Changing an antibody Fv against a Brochothrix MarR family regulator

Target, a MarR family transcriptional regulator from Brochothrix: MTLDQQLCFTVHKLARQFDQLYRPILTKHAITYPQYLVLLVLWKNDRLTVTEIGNQLKLDSGTLSPMLKRMEKSELIVRKRALTDERRVVIALSDTGRALEEALKNDVADCFAAFKLPVTKESEILIKLNELSKLLNEGSLKNE

Starting Fv, numbered sequentially along each chain: VH: EVQLVESGGGLVQPGGSLRLSCAASGYEIKKHFMHWVRQAPGKGLEWIGEIYSRADFTNYADSVKGRFTISADTSKNTAYLQMNSLRAEDTAVYYCARDSPGTAFDYWGQGTLVTVSS VL: DIQMTQSPSSLSASVGDRVTITCRASQSIRNYLHWYQQKPGKAPKLLIKYTNKLESGVPSRFSGSRSGTDFTLTISSLQPEDFATYYCQQSNSYPYTFGQGTKVEIK

A model of the two together, with the target as the first chain:
Amino acid sequence: MTLDQQLCFTVHKLARQFDQLYRPILTKHAITYPQYLVLLVLWKNDRLTVTEIGNQLKLDSGTLSPMLKRMEKSELIVRKRALTDERRVVIALSDTGRALEEALKNDVADCFAAFKLPVTKESEILIKLNELSKLLNEGSLKNE
Amino acid sequence: EVQLVESGGGLVQPGGSLRLSCAASGYEIKKHFMHWVRQAPGKGLEWIGEIYSRADFTNYADSVKGRFTISADTSKNTAYLQMNSLRAEDTAVYYCARDSPGTAFDYWGQGTLVTVSS
Amino acid sequence: DIQMTQSPSSLSASVGDRVTITCRASQSIRNYLHWYQQKPGKAPKLLIKYTNKLESGVPSRFSGSRSGTDFTLTISSLQPEDFATYYCQQSNSYPYTFGQGTKVEIK
């Protein structure tokens, strides 16, 4: 297996492992992992347009809009639509969606505490993953 | 700590114009929806419009659509209600209110009275 | 437009009484119903949001409930400071609409 194949396999395996790790936490709060990612964006900056959320998650509006509709039905968010321009939609957290931030933050922290990973090691891993992400993004732009 | 202060109310003749201001402190108006709600003397509350300046987003009640315009100057942390073609039935105390997450109004100004009379 | 119909329009009650105010929506508004208290000469004050979530600093004698499109504000033991007019407001659909108000007078 080439080094490139090893990187691809490892990242894919890690993604599955994180999905499995997060599933009991997210199921407890009746949310899916993609919905959790939307909440992460909104917890940092609430009241964003659908386009702005999509840009941060690398999702187009065709994928994102049905998910947001389900999140609104679950009362996690509110969708506000301008009467003069129906395509202008602003997404805001509901009280329920806002309250989940603290509960999920605590549950995630408890989960990672079980690994006994020092904060410095965790930070080093994150830096390396972000460096890889930047390289892949720059490589994609060059191959256009 | 969050405060909203309306100003600009007064007496105006029918057909006239008036601009109300809503000066906000304790938060950034560009990060929240802000609403105008009015109350005719001895009557109930009527929502008349909203603005979210970050997204250039406004909505109006039918009773004021085309006559009233809501705007904001984020450098002054102030929203405005431009009222044109005023009628006697526009006589009311005008409040600005901040949208709580999920669309309840958690902070209100003290109100400013607009009287439309000959 | 969603019509919000409050009842009664006014009531008189004694300190210590249990007071119930109802608000009916003309169509489904889910739980997007909020209650406000307004004293003479003052701005409205948010009491309850999302049907039954008590705003910070509001006494626990206030509570809210829902049955279908009927919403209820209850004051379990009326106090002298509860003399006010109460409004419900829906935020499910534009335009946001208020009930006509319920005036509570202390005997």
């Amino acid at each position: 297996m080439t080094l490139d194949q090893q990187l691809c396999f490892t990242v894919h395996k890690l993604a599955r492992q994180f999905d499995q790790l997060y599933r009991p936490i997210l199921t407890k709060h009746a949310i899916t992992y993609p919905q959790y990612l939307v909440l992460l964006v909104l917890w940092k900056n609430d009241r964003l347009t659908v386009t702005e959320i999509g840009n941060q998650l690398k999702l187009d509006s065709g994928t994102l809009s049905p998910m947001l509709k389900r999140m609104e039905k679950s009362e996690l968010i509110v969708r506000k639509r301008a009467l003069t321009d129906e395509r202008r939609v602003v997404i805001a957290l509901s009280d329920t969606g806002r309250a989940l931030e603290e509960a999920l933050k605590n549950d995630v922290a408890d989960c990672f505490a079980a690994f006994k990973l020092p904060v410095t090691k965790e930070s080093e891993i994150l830096i390396k993953l972000n460096e890889l992400s930047k390289l892949l993004n720059e490589g994609s732009l060059k191959n256009e | 700590e969050v405060q909203l202060v309306e100003s600009g109310g007064g007496l105006v003749q029918p057909g006239g114009s008036l601009r109300l201001s809503c000066a906000a402190s304790g938060y950034e108006i560009k990060k929240h929806f802000m609403h105008w709600v009015r109350q005719a003397p001895g009557k109930g509350l009527e929502w008349i419009g909203e603005i979210y300046s970050r997204a250039d987003f406004t909505n109006y009640a039918d009773s004021v659509k085309g006559r009233f315009t809501i705007s904001a100057d984020t450098s002054k942390n102030t929203a405005y209600l431009q009222m044109n073609s005023l009628r006697a039935e526009d006589t009311a105390v005008y409040y600005c209110a901040r949208d709580s997450p999920g669309t309840a109004f958690d902070y209100w100004g003290q109100g400013t009275l607009v009287t439309v009379s000959s | 437009d969603i019509q919000m119909t409050q009842s009664p329009s006014s009531l008189s009650a004694s300190v210590g009484d249990r007071v119930t105010i109802t608000c009916r929506a003309s169509q489904s508004i889910r739980n997007y119903l909020h209650w406000y208290q307004q004293k003479p000469g003052k701005a409205p004050k948010l009491l309850i949001k999302y049907t039954n979530k008590l705003e910070s600093g509001v006494p626990s004698r206030f509570s809210g409930s829902r049955s279908g499109t009927d919403f209820t504000l209850t004051i379990s033991s009326l106090q002298p400071e509860d003399f006010a007019t109460y409004y419900c407001q829906q935020s499910n659909s534009y335009p946001y609409t208020f009930g006509q108000g319920t005036k509570v007078e202390i005997k």

All structures and binding effects described here are computed, not measured.

Step 1. What do heavy-chain p.Tyr52Arg and p.Thr58Gln do together in CDR-H2? Result: Predicted affinity decreases, and the starting design remains the parent sequence. Tyr52 lies against target Arg47 and Val90 and hydrogen-bonds to the Arg47 backbone, while Thr58 only grazes target Thr84. The variant cannot be placed reliably. A new positive charge beside Arg47 may be repelled, but neither change is tested alone.

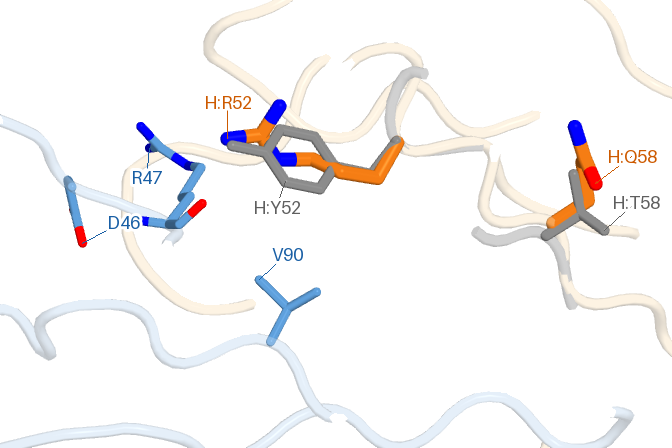
Heavy-chain p.Tyr52Arg and p.Thr58Gln overlaid on the parent pose, with old side chains gray, new ones orange, and target Asp46, Arg47 and Val90 blue. Throughout, dashed lines are the polar contacts of just the one model drawn; the description keeps to bonds found in a majority of the models.

Step 2. How does heavy-chain p.Phe33Asp in CDR-H1 fare with p.Phe57Ile in CDR-H2? Result: Computed binding goes down, so both are dropped. Both rings rest on target Lys80 and Val90, with Phe33 also reaching Arg47, and Phe57 reaching Arg81, Ala82 and Arg88. No dependable complex emerges, but the smaller replacements probably cover this surface less well.

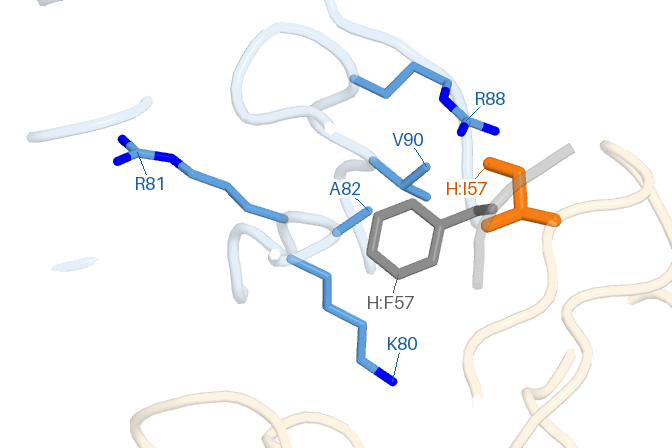
Heavy-chain p.Phe57Ile with target Lys80, Arg81, Ala82, Arg88 and Val90.

Step 3. What follows from heavy-chain p.Ala55Asn in CDR-H2? Result: Predicted affinity falls, and alanine stays. Ala55 only brushes target Thr49, Arg88 and Val90. A larger, polar side chain may fit poorly here, though the variant's binding geometry is too uncertain to tell.

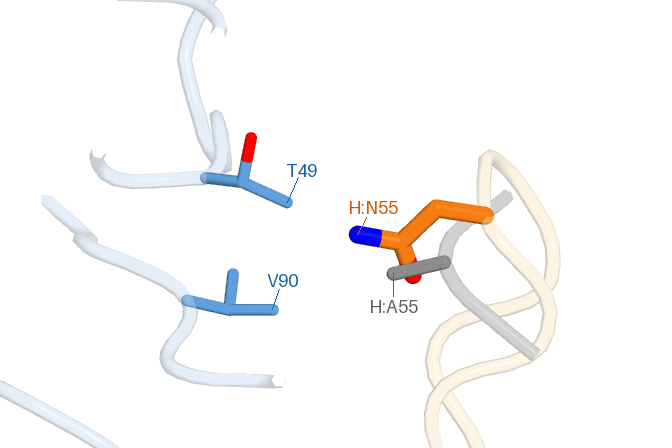
Heavy-chain p.Ala55Asn near target Thr49 and Val90.

Step 4. How does heavy-chain p.Gly102Phe in CDR-H3 affect the design? Result: It lowers predicted affinity and is not kept. Gly102 makes faint contact with target Val78 and Leu93, and the variant has no trustworthy pose. The ring may crowd that surface, or the loop may need glycine's backbone freedom.

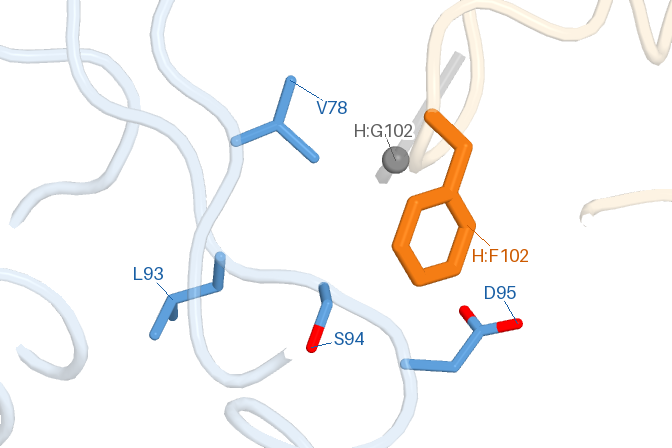
Heavy-chain p.Gly102Phe with target Val78, Leu93, Ser94 and Asp95.

Step 5. What happens with heavy-chain p.Lys31Asp in CDR-H1? Result: Computed binding is about the same, and the parent sequence stands. Either residue hydrogen-bonds to target Arg47 through its own backbone, which may explain why reversing the charge matters little. Elsewhere, heavy-chain Arg54 loses its salt bridge to target Glu52.

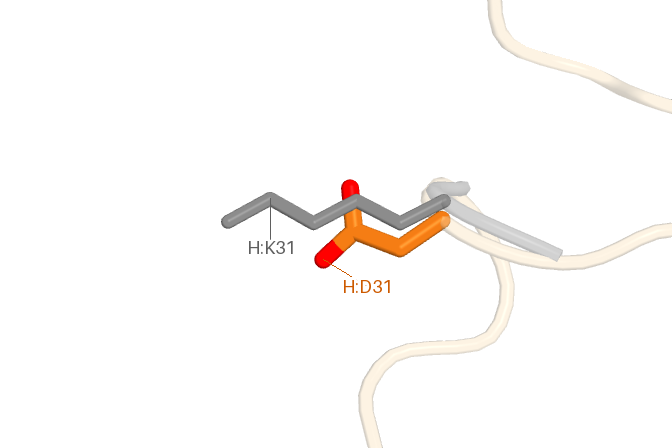
Heavy-chain p.Lys31Asp, with no target residue near enough to draw.

Step 6. What is the effect of heavy-chain p.Asp99Tyr in CDR-H3? Result: Predicted affinity decreases, so aspartate is retained. Asp99 forms a salt bridge with target Lys80. Tyrosine's contacts cannot be assigned with confidence, but a bulky neutral ring would give up that charge pairing, a likely cost.

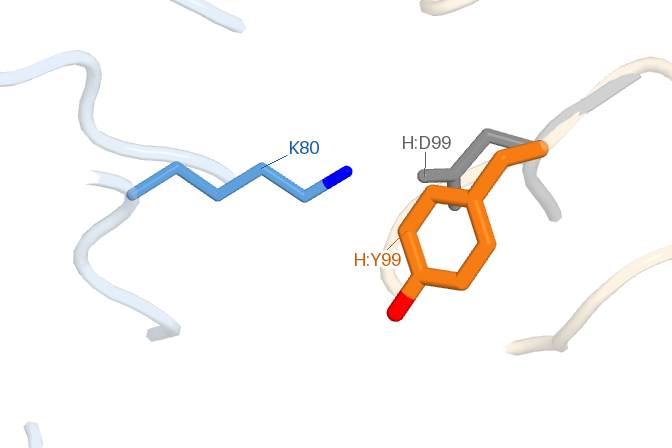
Heavy-chain p.Asp99Tyr overlaid on the parent pose beside target Lys80.

Step 7. How does heavy-chain p.Phe33Lys compare with the parent sequence? Result: Computed binding goes down, and Phe33 stays. The modelled complex is unreliable, but lysine would replace a ring lying against target Arg47, Lys80 and Val90 with a charge that the basic residues should repel. Together with step 2, this suggests that the site prefers an uncharged ring.

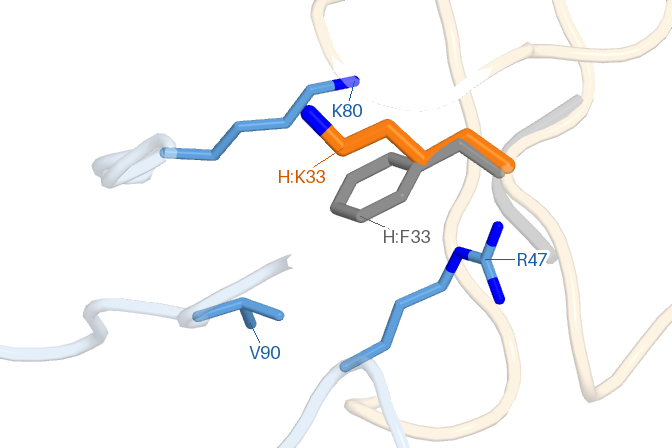
Heavy-chain p.Phe33Lys overlaid on the parent pose with target Arg47, Lys80 and Val90.

Step 8. What does heavy-chain p.Tyr52His do? Result: Predicted affinity falls, and the change is discarded. No clear binding arrangement is found. Histidine, smaller and fairly polar, may reproduce too little of tyrosine's nonpolar contact with target Arg47 and Val90.

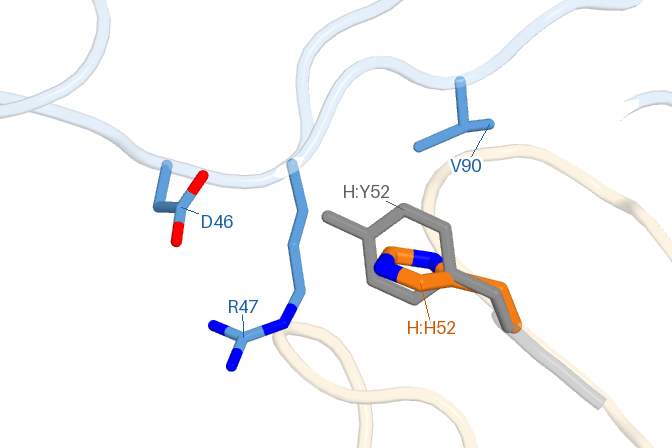
Heavy-chain p.Tyr52His overlaid on the parent pose with target Asp46, Arg47 and Val90.

Step 9. How does light-chain p.Tyr96Gln in CDR-L3 fare? Result: The change is dropped because computed binding goes down. Tyr96 only skims target Lys80 and the variant cannot be positioned with confidence, so the contacts do not explain the loss.

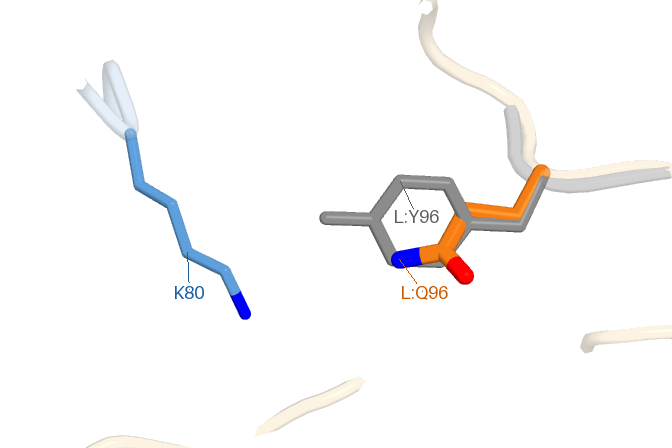
Light-chain p.Tyr96Gln overlaid on the parent pose near target Lys80.

Step 10. What follows from heavy-chain p.Lys31Tyr? Result: Predicted affinity increases, and Tyr31 enters the parent sequence. The backbone hydrogen bond from position 31 to target Arg47 gives way to a glancing contact, while the backbone of heavy-chain Ala55 gains a hydrogen bond to target Arg88. The ring itself does little at the interface, so the benefit may be indirect.

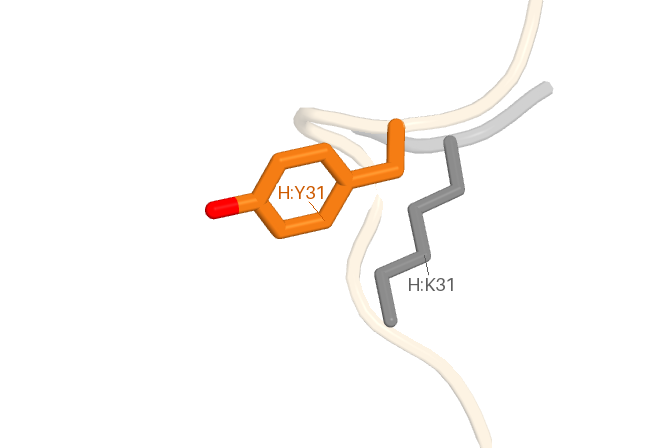
Heavy-chain p.Lys31Tyr, with no target residue close enough to show.

Step 11. What happens with heavy-chain p.Thr103Gln in CDR-H3? Result: Predicted affinity rises sharply, and Gln103 is carried forward. Threonine simply rests against target Lys80, whereas glutamine also hydrogen-bonds to it, plausibly because its longer side chain brings an acceptor within reach. Heavy-chain Asp99 switches its salt bridge from target Lys80 to Arg47, heavy-chain Pro101 meets target Arg98, and light-chain Arg30 hydrogen-bonds to the backbone of target Glu72. The gain may reflect this whole rearrangement.

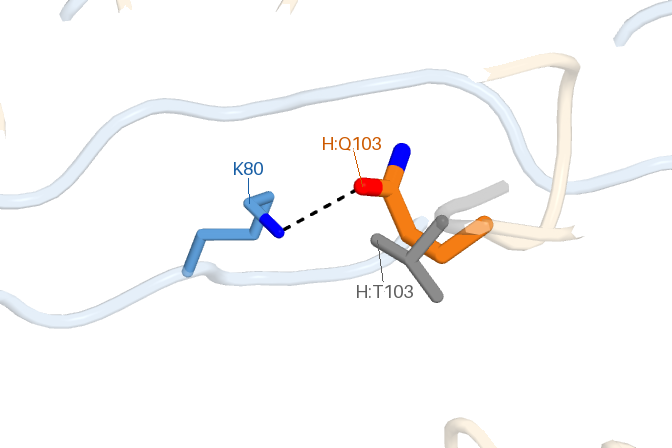
Heavy-chain p.Thr103Gln beside target Lys80.

Step 12. What do heavy-chain p.Tyr52Phe and p.Asn59Phe do together in CDR-H2? Result: Computed binding goes down steeply, and neither is kept. Phe52 lacks the hydroxyl available for bonding to the target Arg47 backbone. Phe59 replaces an asparagine that touches target Ala82 and Leu83 and hydrogen-bonds to the Leu83 backbone. Losing that amide may be costly, but with paired changes and no credible pose, the cause stays open.

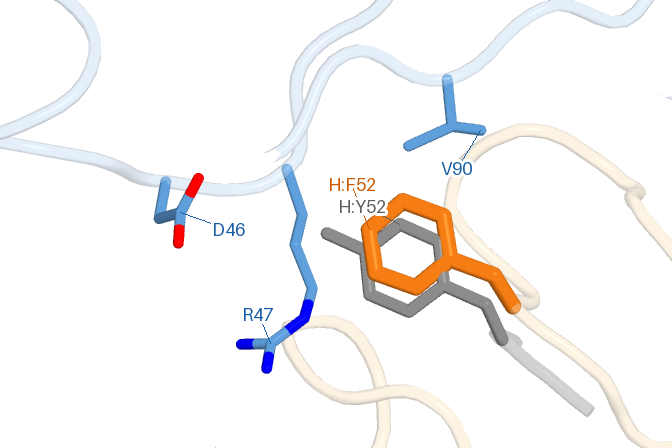
Heavy-chain p.Tyr52Phe with target Asp46, Arg47 and Val90.

Step 13. How does heavy-chain p.Asn59Lys fare with light-chain p.Tyr32Ile in CDR-L1? Result: There is a large fall in predicted affinity, so the parent sequence stands. The pair removes the amide beside target Leu83 and a ring spanning target Glu75, Val78 and Ser94, and the new contacts are uncertain. This step and step 12 both replace Asn59, which hints at its importance without isolating it.

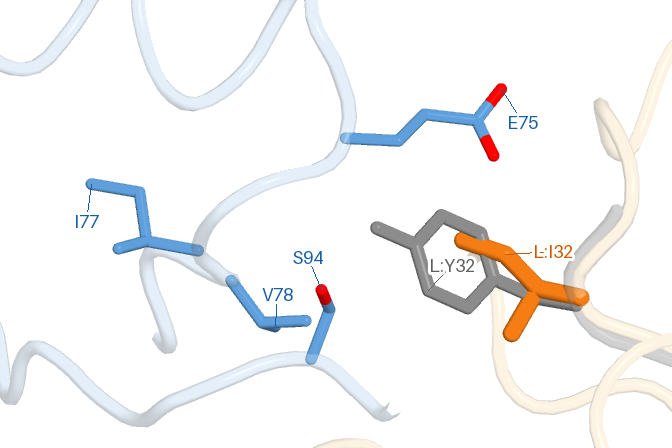
Light-chain p.Tyr32Ile overlaid on the parent pose with target Glu75, Ile77, Val78 and Ser94.

Step 14. What is the effect of heavy-chain p.Tyr31His with p.Tyr52Leu? Result: Computed binding goes up, and both join the parent sequence. His31 keeps the backbone hydrogen bond to target Arg47 that Tyr31 makes by this stage. Leu52 still lies against target Arg47 and Val90 but loses tyrosine's bond to the Arg47 backbone. Heavy-chain Arg54 now bonds to that backbone, and heavy-chain Asp99 settles against Arg47. Nonpolar contact may therefore be enough at position 52, although neither change can be credited alone.

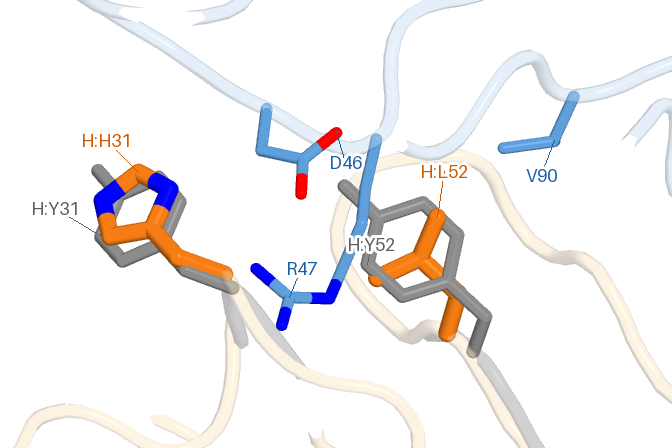
Heavy-chain p.Tyr52Leu and p.Tyr31His with target Asp46, Arg47 and Val90.

Step 15. What comes of heavy-chain p.His32Glu in CDR-H1 with light-chain p.Arg30Tyr in CDR-L1? Result: Predicted affinity decreases greatly, and both are dropped. Glu32 trades histidine's hydrogen bond and packing with target Arg47 for a salt bridge. Tyr30 loses arginine's bond to the target Glu72 backbone and most of its contact with Glu75. In the heavy chain, His31 loses its bond to target Arg47, Asp99 its packing there, and Pro101 its contact with target Arg98. Asp99 gains a backbone hydrogen bond to Arg47 and a salt bridge to target Lys80, and Gln103 reaches target Val78, but these apparently do not compensate. Either change could be responsible.

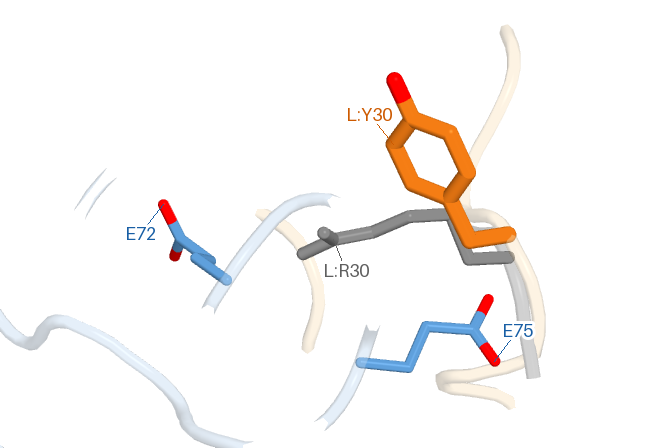
Light-chain p.Arg30Tyr with target Glu72 and Glu75.

Step 16. What does light-chain p.Tyr32His do? Result: Predicted affinity falls, so tyrosine stays. Histidine hydrogen-bonds to target Glu75 but gives up the packing across Glu75, Val78 and Ser94. Light-chain Arg30 exchanges its bond to target Glu72 for a salt bridge with Glu75. In the heavy chain, Gln103 gains contact with target Val78, while Asp99 loses its packing against target Arg47 and Gly102 its backbone bond to target Leu93. Broad ring contact seems more valuable here than the new polar bonds, consistent with step 13.

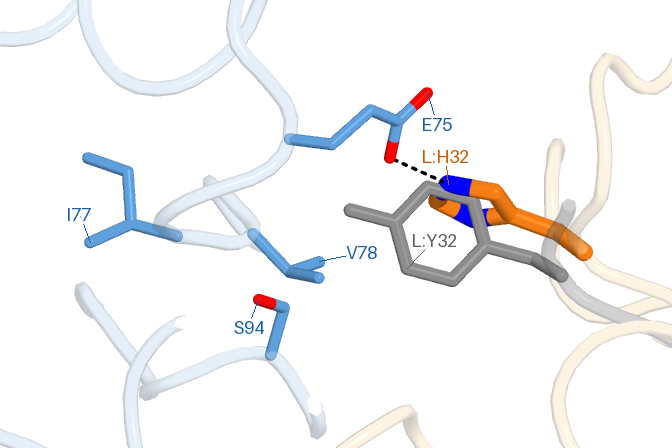
Light-chain p.Tyr32His with target Glu75, Ile77, Val78 and Ser94.

The best design carries heavy-chain p.Lys31His, p.Tyr52Leu and p.Thr103Gln, with a confidently modelled interface and predicted affinity far above that of the start: VH: EVQLVESGGGLVQPGGSLRLSCAASGYEIKHHFMHWVRQAPGKGLEWIGEILSRADFTNYADSVKGRFTISADTSKNTAYLQMNSLRAEDTAVYYCARDSPGQAFDYWGQGTLVTVSS VL: DIQMTQSPSSLSASVGDRVTITCRASQSIRNYLHWYQQKPGKAPKLLIKYTNKLESGVPSRFSGSRSGTDFTLTISSLQPEDFATYYCQQSNSYPYTFGQGTKVEIK

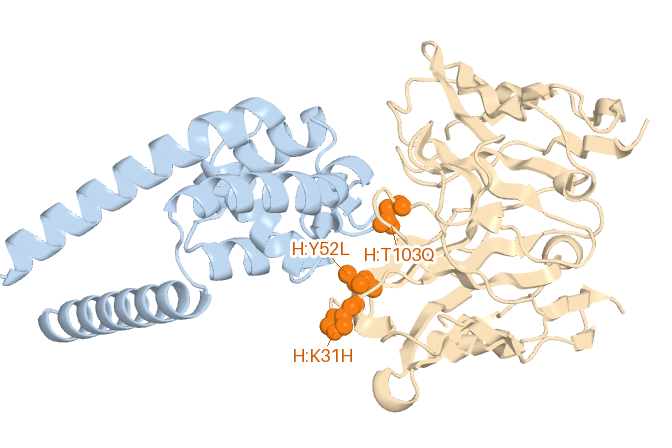
The final complex, with the target pale blue, the binder pale orange, and side chains that differ from the start as orange spheres.

The predictions favor a binder that surrounds target Arg47, Lys80 and Val90 with nonpolar surface and well-placed polar partners. On the heavy chain, that means rings at Phe33 and Phe57, a hydrophobic side chain such as leucine at 52, acids at Glu50 and Asp99, and glutamine at 103 to hydrogen-bond with Lys80, the clearest single gain. Heavy-chain His32 and Asn59 and light-chain Arg30 also look worth keeping, though like Phe57 they are changed only in pairs. Heavy-chain position 31 makes its contact through the backbone and accepts varied side chains.

On the light chain, the predictions favor tyrosine at 32, covering target Glu75, Val78 and Ser94, and at 96, which hydrogen-bonds to target Lys80 in the final model. They disfavor charge at heavy-chain 33, arginine or histidine at heavy-chain 52, and added bulk at heavy-chain Ala55 or Gly102. They also argue against giving up established packing for an extra salt bridge or hydrogen bond.